# Designing an antibody against a RidA family protein

The target, a RidA family protein from Pseudomonadota: MPKILVHSSQAPVTGFTDHSKPSPLAQAIRAGDMLYVSGQGPLDPATREVIEGGIAEQTRQTLSNLRAILEAGGASLAQVVNMRVCLRDTADFPAFNEAFRDFMDGEKVTRTCTGGTPHRKGVRVEIDCVAYLG

The starting antibody Fv: VH: EVQLVESGGGLIQPGGSLRLSCAASGLTFKSTQMHWVRQAPGKGLEWVSVLFKSGRTYYADSVKGRFTISRNNSKNTLYLQMNSLRAEDTAIYYCARYVNIQLDSWGQGTLVTVSS VL: DIQMTQSPSSVSASVGDRVTITCRASQGISYGLAWYQQKPGKAPQLLIYAASNLASGVPPRFSGSGSGTDFTLTITSLQPEDFASYYCQQNFYGDGLTFGGGTKVEIK

The site joins the target's N-terminal stretch, Pro2 to Gln10, with Arg30 on a strand and a helix that carries Arg67 and Glu71 and ends in a loop at Gly74. Antibody residues take the prefix H: (heavy) or L: (light), numbered sequentially along each chain, while target residues have no prefix. All structures and outcomes here are computer predictions, not laboratory measurements. Each round is compared with the parent, the best design up to that point.

## CDR-L3 and the helix-facing loops

Round 1. What comes of changing L:asparagine 53 to leucine, L:tyrosine 93 to threonine and L:glycine 94 to serine? L:Asn53 touches Pro2, L:Tyr93 lies along His7, Ser8 and Ser9, and L:Gly94 hydrogen-bonds to His7, backbone to backbone.

Result: The variant ranks far lower and has no reliable placement. Losing the ring or the glycine's flexibility may disturb CDR-L3, but the effects cannot be separated.

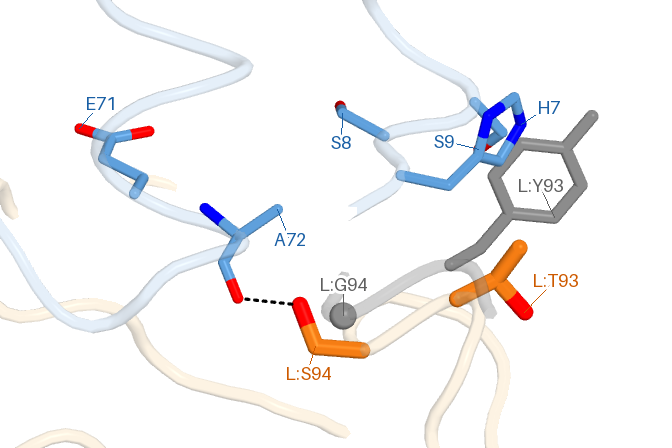
L:Tyr93 to threonine and L:Gly94 to serine near His7, Ser8 and Ser9, with old side chains gray, new ones orange and target residues blue. These views use one predicted model apiece and draw its polar contacts as dashes; only those that persist from model to model count as bonds in the text.

Round 2. How do H:tyrosine 58 to phenylalanine and H:tyrosine 98 to histidine fare? H:Tyr58 rests on Gln10, while H:Tyr98 covers Gly74 and hydrogen-bonds to the Ala72 backbone.

Result: The pair is predicted to be harmful. H:Phe58 still meets Gln10, but H:His98 only grazes the helix end, suggesting that the shorter ring lacks the reach.

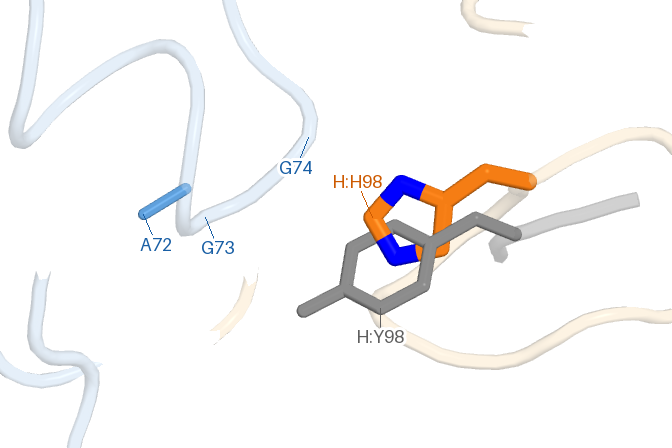
H:Tyr98 to histidine beside Ala72, Gly73 and Gly74.

Round 3. What about H:arginine 56 to serine with H:tyrosine 98 to tryptophan? H:Arg56 forms a salt bridge with Glu71 but also lies near the like-charged Arg67. H:Tyr98 bonds to Ala72.

Result: This ranks far lower, with no dependable pose. Tryptophan is bulkier and lacks the hydroxyl, so it may fit the helix end poorly, though it is not tested alone.

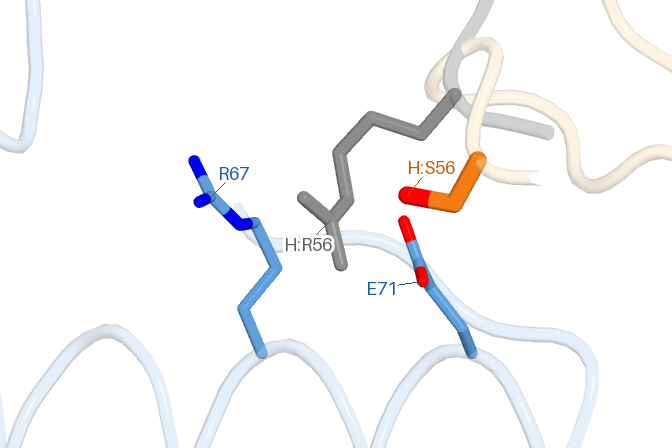
H:Arg56 to serine near Arg67 and Glu71.

Round 4. What follows from H:phenylalanine 52 to alanine and L:aspartate 95 to serine? H:Phe52 lies against Glu71, and L:Asp95 hydrogen-bonds to Ser8 and Ser9.

Result: These are predicted to destabilize the complex severely, leaving its arrangement uncertain. Losing either the ring's surface or the carboxylate's hydrogen bonds could be responsible.

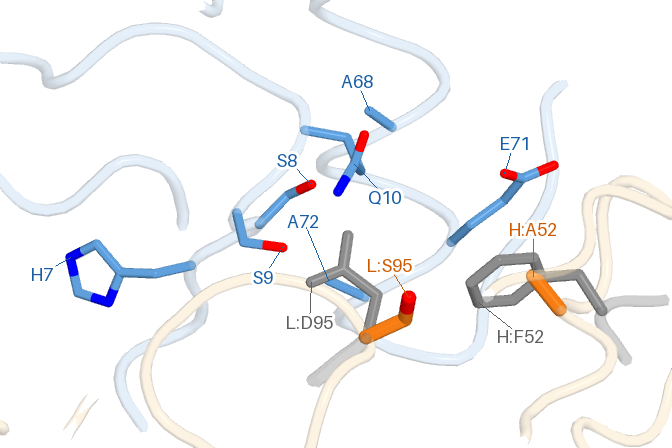
L:Asp95 to serine and H:Phe52 to alanine, overlaid on the parent's pose near Ser8, Ser9 and Glu71.

Round 5. What happens with H:arginine 56 to lysine and L:phenylalanine 92 to asparagine? H:Arg56 pairs with Glu71, and L:Phe92 presses on His7 while their backbones hydrogen-bond.

Result: The design ranks much lower and cannot be placed with confidence. Lysine keeps the charge, so the lost ring beside His7 is the likelier cause.

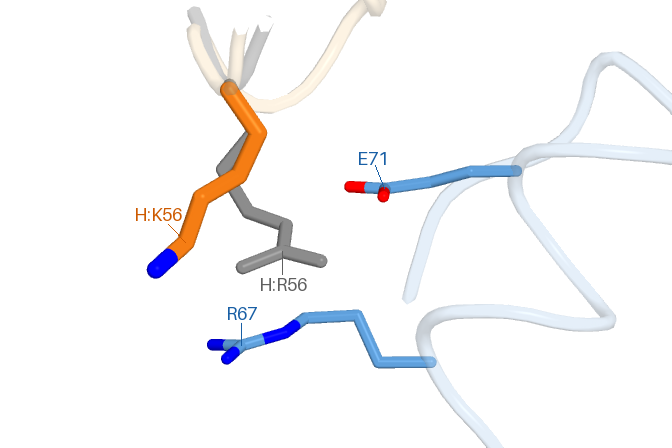
H:Arg56 to lysine, overlaid on the parent's pose near Arg67 and Glu71.

Round 6. How about H:serine 54 to phenylalanine, L:tyrosine 49 to phenylalanine and L:phenylalanine 92 to leucine? H:Ser54 hydrogen-bonds to Glu71, the framework residue L:Tyr49 touches Pro2 and Ile4, and L:Phe92 meets His7.

Result: The set is predicted to be very harmful, and no trustworthy pose emerges. Replacing a small hydrogen-bond donor with a bulky group could hurt, as could losing the ring at L:92.

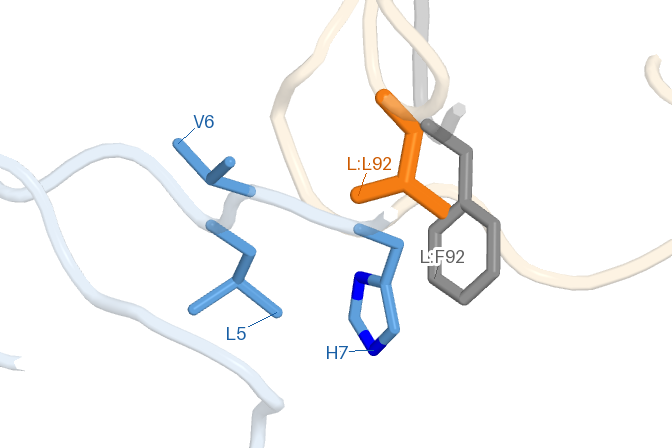
L:Phe92 to leucine beside Leu5, Val6 and His7.

## The helix end and the N-terminal stretch

Round 7. What is the effect of H:serine 31 to threonine, H:isoleucine 101 to leucine and L:glycine 96 to alanine? Of these, only H:Ile101 has steady contacts, with Ile4, Val6, Arg30 and Gly73.

Result: They are predicted to be harmless but bring no gain, so the starting design remains the parent. H:Leu101 keeps most of those contacts, as expected of a similar hydrophobic residue, and L:Ala96 brushes Ser9. H:Tyr98 loses its Ala72 bond without evident cost, so that bond alone may not explain the earlier losses.

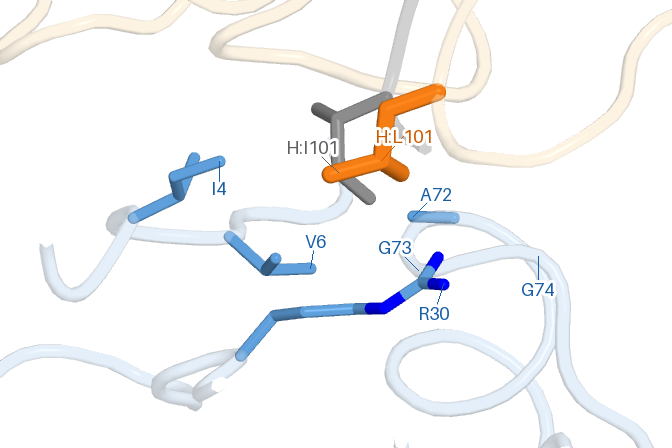
H:Ile101 to leucine among Ile4, Val6, Arg30 and Gly73.

Round 8. What do H:tyrosine 58 to valine and L:phenylalanine 92 to tyrosine do? The old rings lie against Gln10 and His7, respectively.

Result: The variant ranks higher and becomes the parent. H:Val58 still touches Gln10, while L:Tyr92 keeps its packing and adds hydrogen bonding to His7. A ring with a polar tip may suit that histidine, though either substitution could supply the gain.

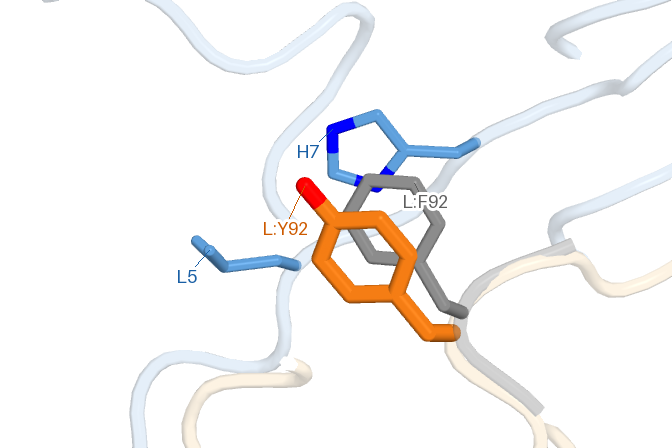
L:Phe92 to tyrosine beside Leu5 and His7.

Round 9. What comes of H:glutamine 33 to histidine, H:isoleucine 101 to leucine and L:glycine 96 to leucine? H:Gln33 skims Glu71 and Gly74, H:Ile101 now touches Ile4 and Arg30, and L:Gly96 has no steady partner.

Result: The trio is predicted to stabilize the complex and is carried forward. H:His33 settles on Glu71 and Gly74 and hydrogen-bonds to the Ala75 backbone. H:Leu101 sits against Gly73 with a backbone hydrogen bond, and L:Leu96 reaches Ser9. Filling loosely occupied space probably helps, even though L:Tyr92 gives up its added bonding to His7.

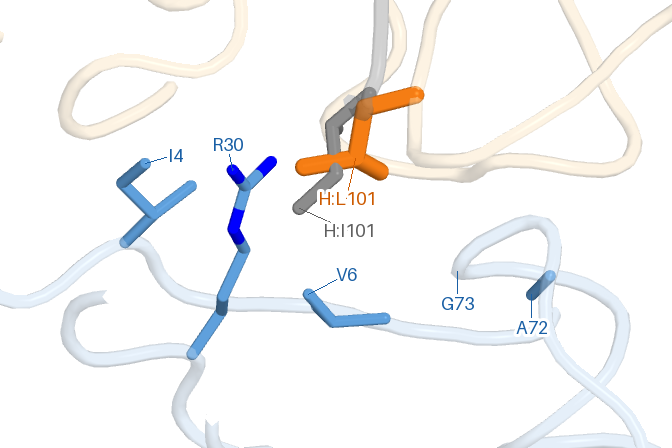
H:Ile101 to leucine near Ile4, Arg30 and Gly73.

## Around Glu71 and His7

Round 10. How do H:phenylalanine 52 to serine, L:aspartate 95 to tryptophan and L:leucine 96 to valine fare? H:Phe52 rests on Glu71, L:Asp95 bonds to Ser8 and Ser9, and L:Leu96 touches Ser9.

Result: The design ranks far lower, and its pose is unresolved. As in round 4, H:Phe52 and L:Asp95 go together, suggesting that at least one is important.

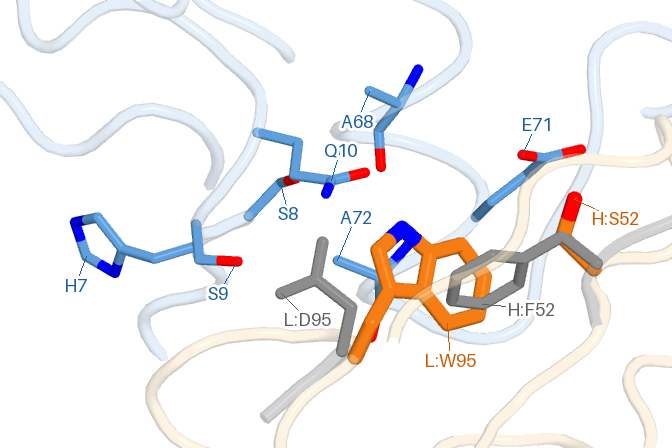
L:Asp95 to tryptophan and H:Phe52 to serine, overlaid on the parent's pose near Ser8, Ser9 and Glu71.

Round 11. What happens on reverting H:histidine 33 to glutamine and L:tyrosine 92 to phenylalanine? H:His33 engages Glu71, Gly74 and Ala75, and L:Tyr92 lies on Leu5 and His7.

Result: The variant ranks lower. L:Phe92 keeps the same contacts, whereas H:Gln33 loses the Ala75 bond and most of the packing, making it the likelier cause.

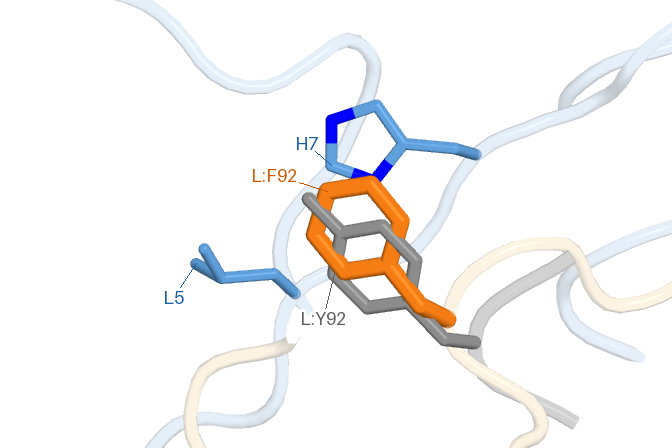
L:Tyr92 to phenylalanine beside Leu5 and His7.

Round 12. What if those same substitutions, H:histidine 33 to glutamine and L:tyrosine 92 to phenylalanine, come with L:leucine 96 to isoleucine? L:Leu96 rests against Ser9.

Result: This too is predicted to be harmful. L:Ile96 still meets Ser9, but H:Gln33 again sits loosely, and the isomer apparently cannot compensate.

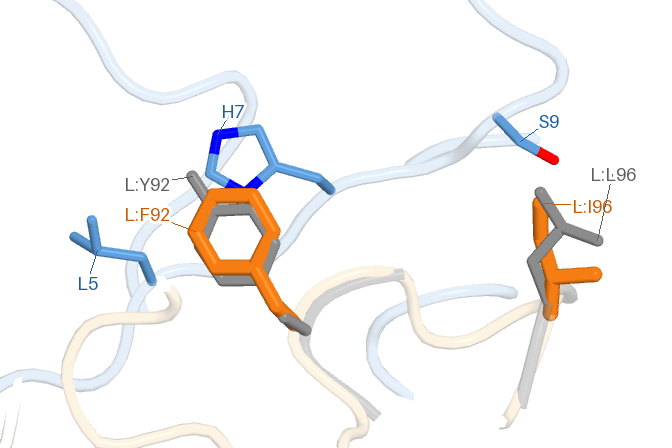
L:Tyr92 to phenylalanine and L:Leu96 to isoleucine near Leu5, His7 and Ser9.

Round 13. What about H:phenylalanine 52 to arginine, L:tyrosine 92 to tryptophan and L:tyrosine 93 to asparagine? These rings cover Glu71, Leu5 with His7, and His7 through Ser9, respectively.

Result: The set is predicted to destabilize the complex greatly, with no reliable pose. Arginine could in principle pair with Glu71, but any such benefit seems outweighed by reshaping these aromatic contacts.

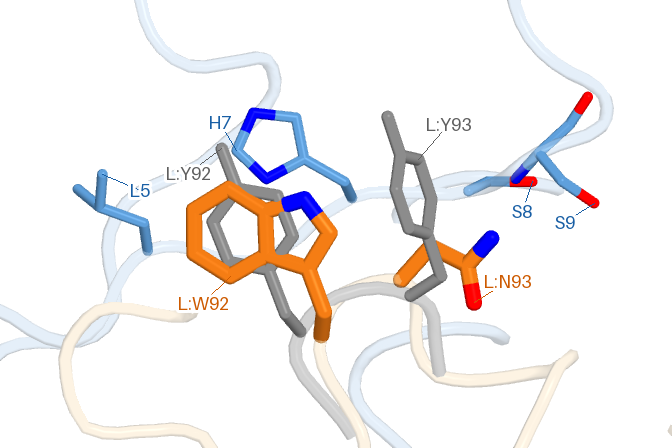
L:Tyr92 to tryptophan and L:Tyr93 to asparagine, overlaid on the parent's pose near Leu5, His7, Ser8 and Ser9.

Round 14. What follows from H:phenylalanine 52 to aspartate and H:leucine 101 to phenylalanine? H:Phe52 lies on Glu71, and H:Leu101 on Gly73.

Result: The pair ranks far lower. H:Asp52 puts a negative charge beside Glu71, a likely repulsion. H:Phe101 reaches Ile4, Val6 and Arg30 but loses the backbone bond to Gly73, and neighboring bonds from H:His33 to Ala75 and H:Ser54 to Glu71 are disrupted.

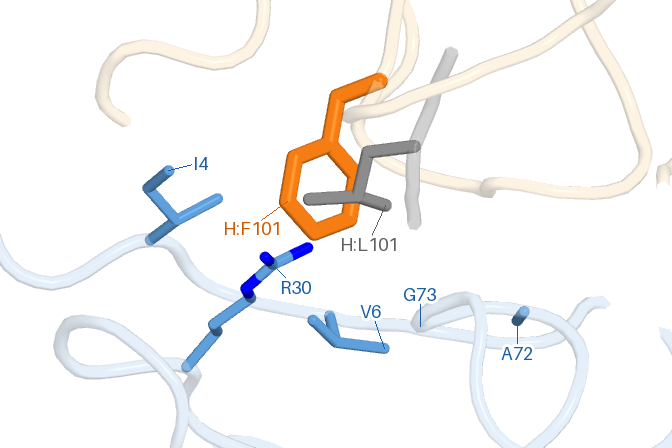
H:Leu101 to phenylalanine among Ile4, Val6, Arg30 and Gly73.

## CDR-H3 and the edges of the site

Round 15. How do H:tyrosine 98 to lysine and L:tyrosine 92 to phenylalanine fare? H:Tyr98 spans Ala72 to Gly74 and bonds to the Ala72 backbone, while L:Tyr92 covers Leu5 and His7.

Result: They are predicted to be harmful. L:Phe92 preserves its contacts, but H:Lys98 only brushes Ala72. A flexible, charged chain probably covers this flat patch less well than a ring.

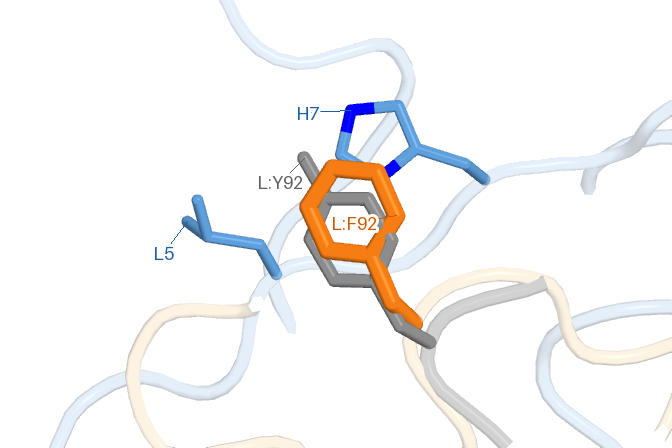
L:Tyr92 to phenylalanine next to Leu5 and His7.

Round 16. What do H:arginine 56 to serine and L:asparagine 53 to threonine do? H:Arg56 pairs with Glu71, touches Ala68 and bonds to its backbone. L:Asn53 now has no steady contact.

Result: The design ranks higher and becomes the parent. H:Ser56 only grazes Glu71 and L:Thr53 stays clear of the target, while H:Phe52 gains contact with Ala72 and L:Asp95 bonds to the Gln10 backbone. Removing the long arginine may let its neighbors settle closer. The salt bridge appears dispensable, which points toward the tryptophan in round 3, although that parent differs.

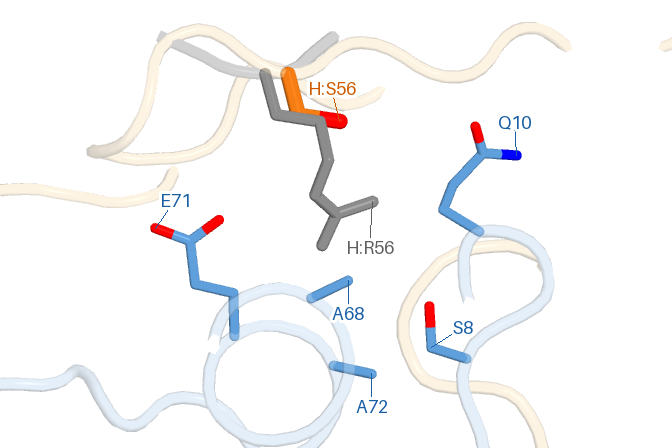
H:Arg56 to serine near Ala68, Glu71 and Ala72.

Round 17. What comes of H:lysine 30 to serine, H:tyrosine 98 to glycine and L:tyrosine 93 to glutamine? H:Lys30 has no steady partner, H:Tyr98 covers Ala72 to Gly74, and L:Tyr93 covers His7 to Ser9.

Result: The variant ranks far lower. H:Gly98 loses hold of the target, L:Gln93 retains only His7, and H:Asn100 loses its hydrogen bond to Arg30. Removing both rings probably strips too much packing.

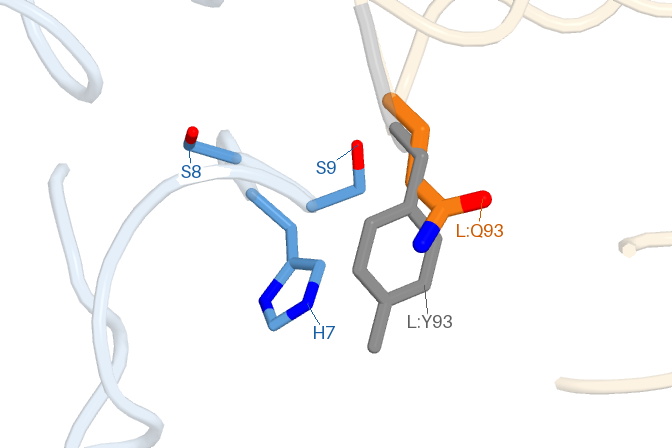
L:Tyr93 to glutamine beside His7, Ser8 and Ser9.

## What the target wants

The best design comes from round 16 and ranks far higher than the start, with a confidently predicted interface. It carries H:His33, H:Ser56, H:Val58, H:Leu101, L:Thr53, L:Tyr92 and L:Leu96.

Its sequence: VH: EVQLVESGGGLIQPGGSLRLSCAASGLTFKSTHMHWVRQAPGKGLEWVSVLFKSGSTVYADSVKGRFTISRNNSKNTLYLQMNSLRAEDTAIYYCARYVNLQLDSWGQGTLVTVSS VL: DIQMTQSPSSVSASVGDRVTITCRASQGISYGLAWYQQKPGKAPQLLIYAASTLASGVPPRFSGSGSGTDFTLTITSLQPEDFASYYCQQNYYGDLLTFGGGTKVEIK

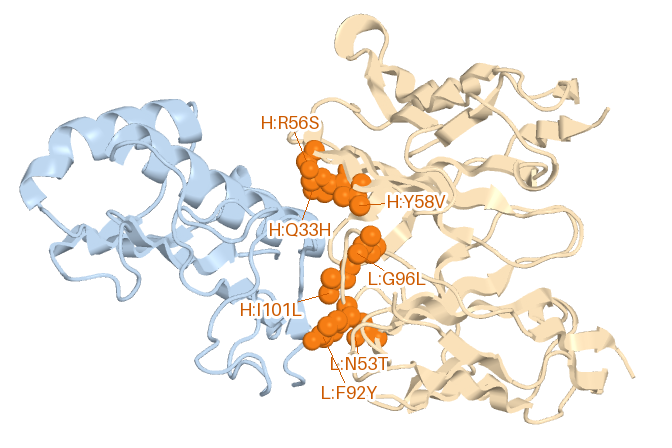
The whole final complex, with the target pale blue, the antibody pale orange and side chains that differ from the start as orange spheres.

At the helix and the loop after it, the predictions favor close packing with neutral hydrogen-bond partners. H:Phe52 and H:Tyr98 supply rings, H:His33 reaches the Ala75 backbone, H:Ser54 bonds to Glu71, H:Asn100 bonds to Arg30, and H:Leu101 fits against Gly73. A small serine serves at H:56, with no need for a salt bridge.

Along the N-terminal stretch, they favor tyrosines at L:92 and L:93, glycine at L:94 with its backbone bond to His7, aspartate at L:95 for Ser8 to Gln10, and leucine at L:96 against Ser9. L:Ser30, L:Tyr31 and L:Ala50 extend the contact over Pro2 to Leu5.

The predictions argue against replacing H:Phe52, H:Tyr98, L:Tyr93 or L:Asp95, losing the ring at L:92, or placing an acid at H:52 beside Glu71. Because every round combines substitutions, each single-position preference remains an inference.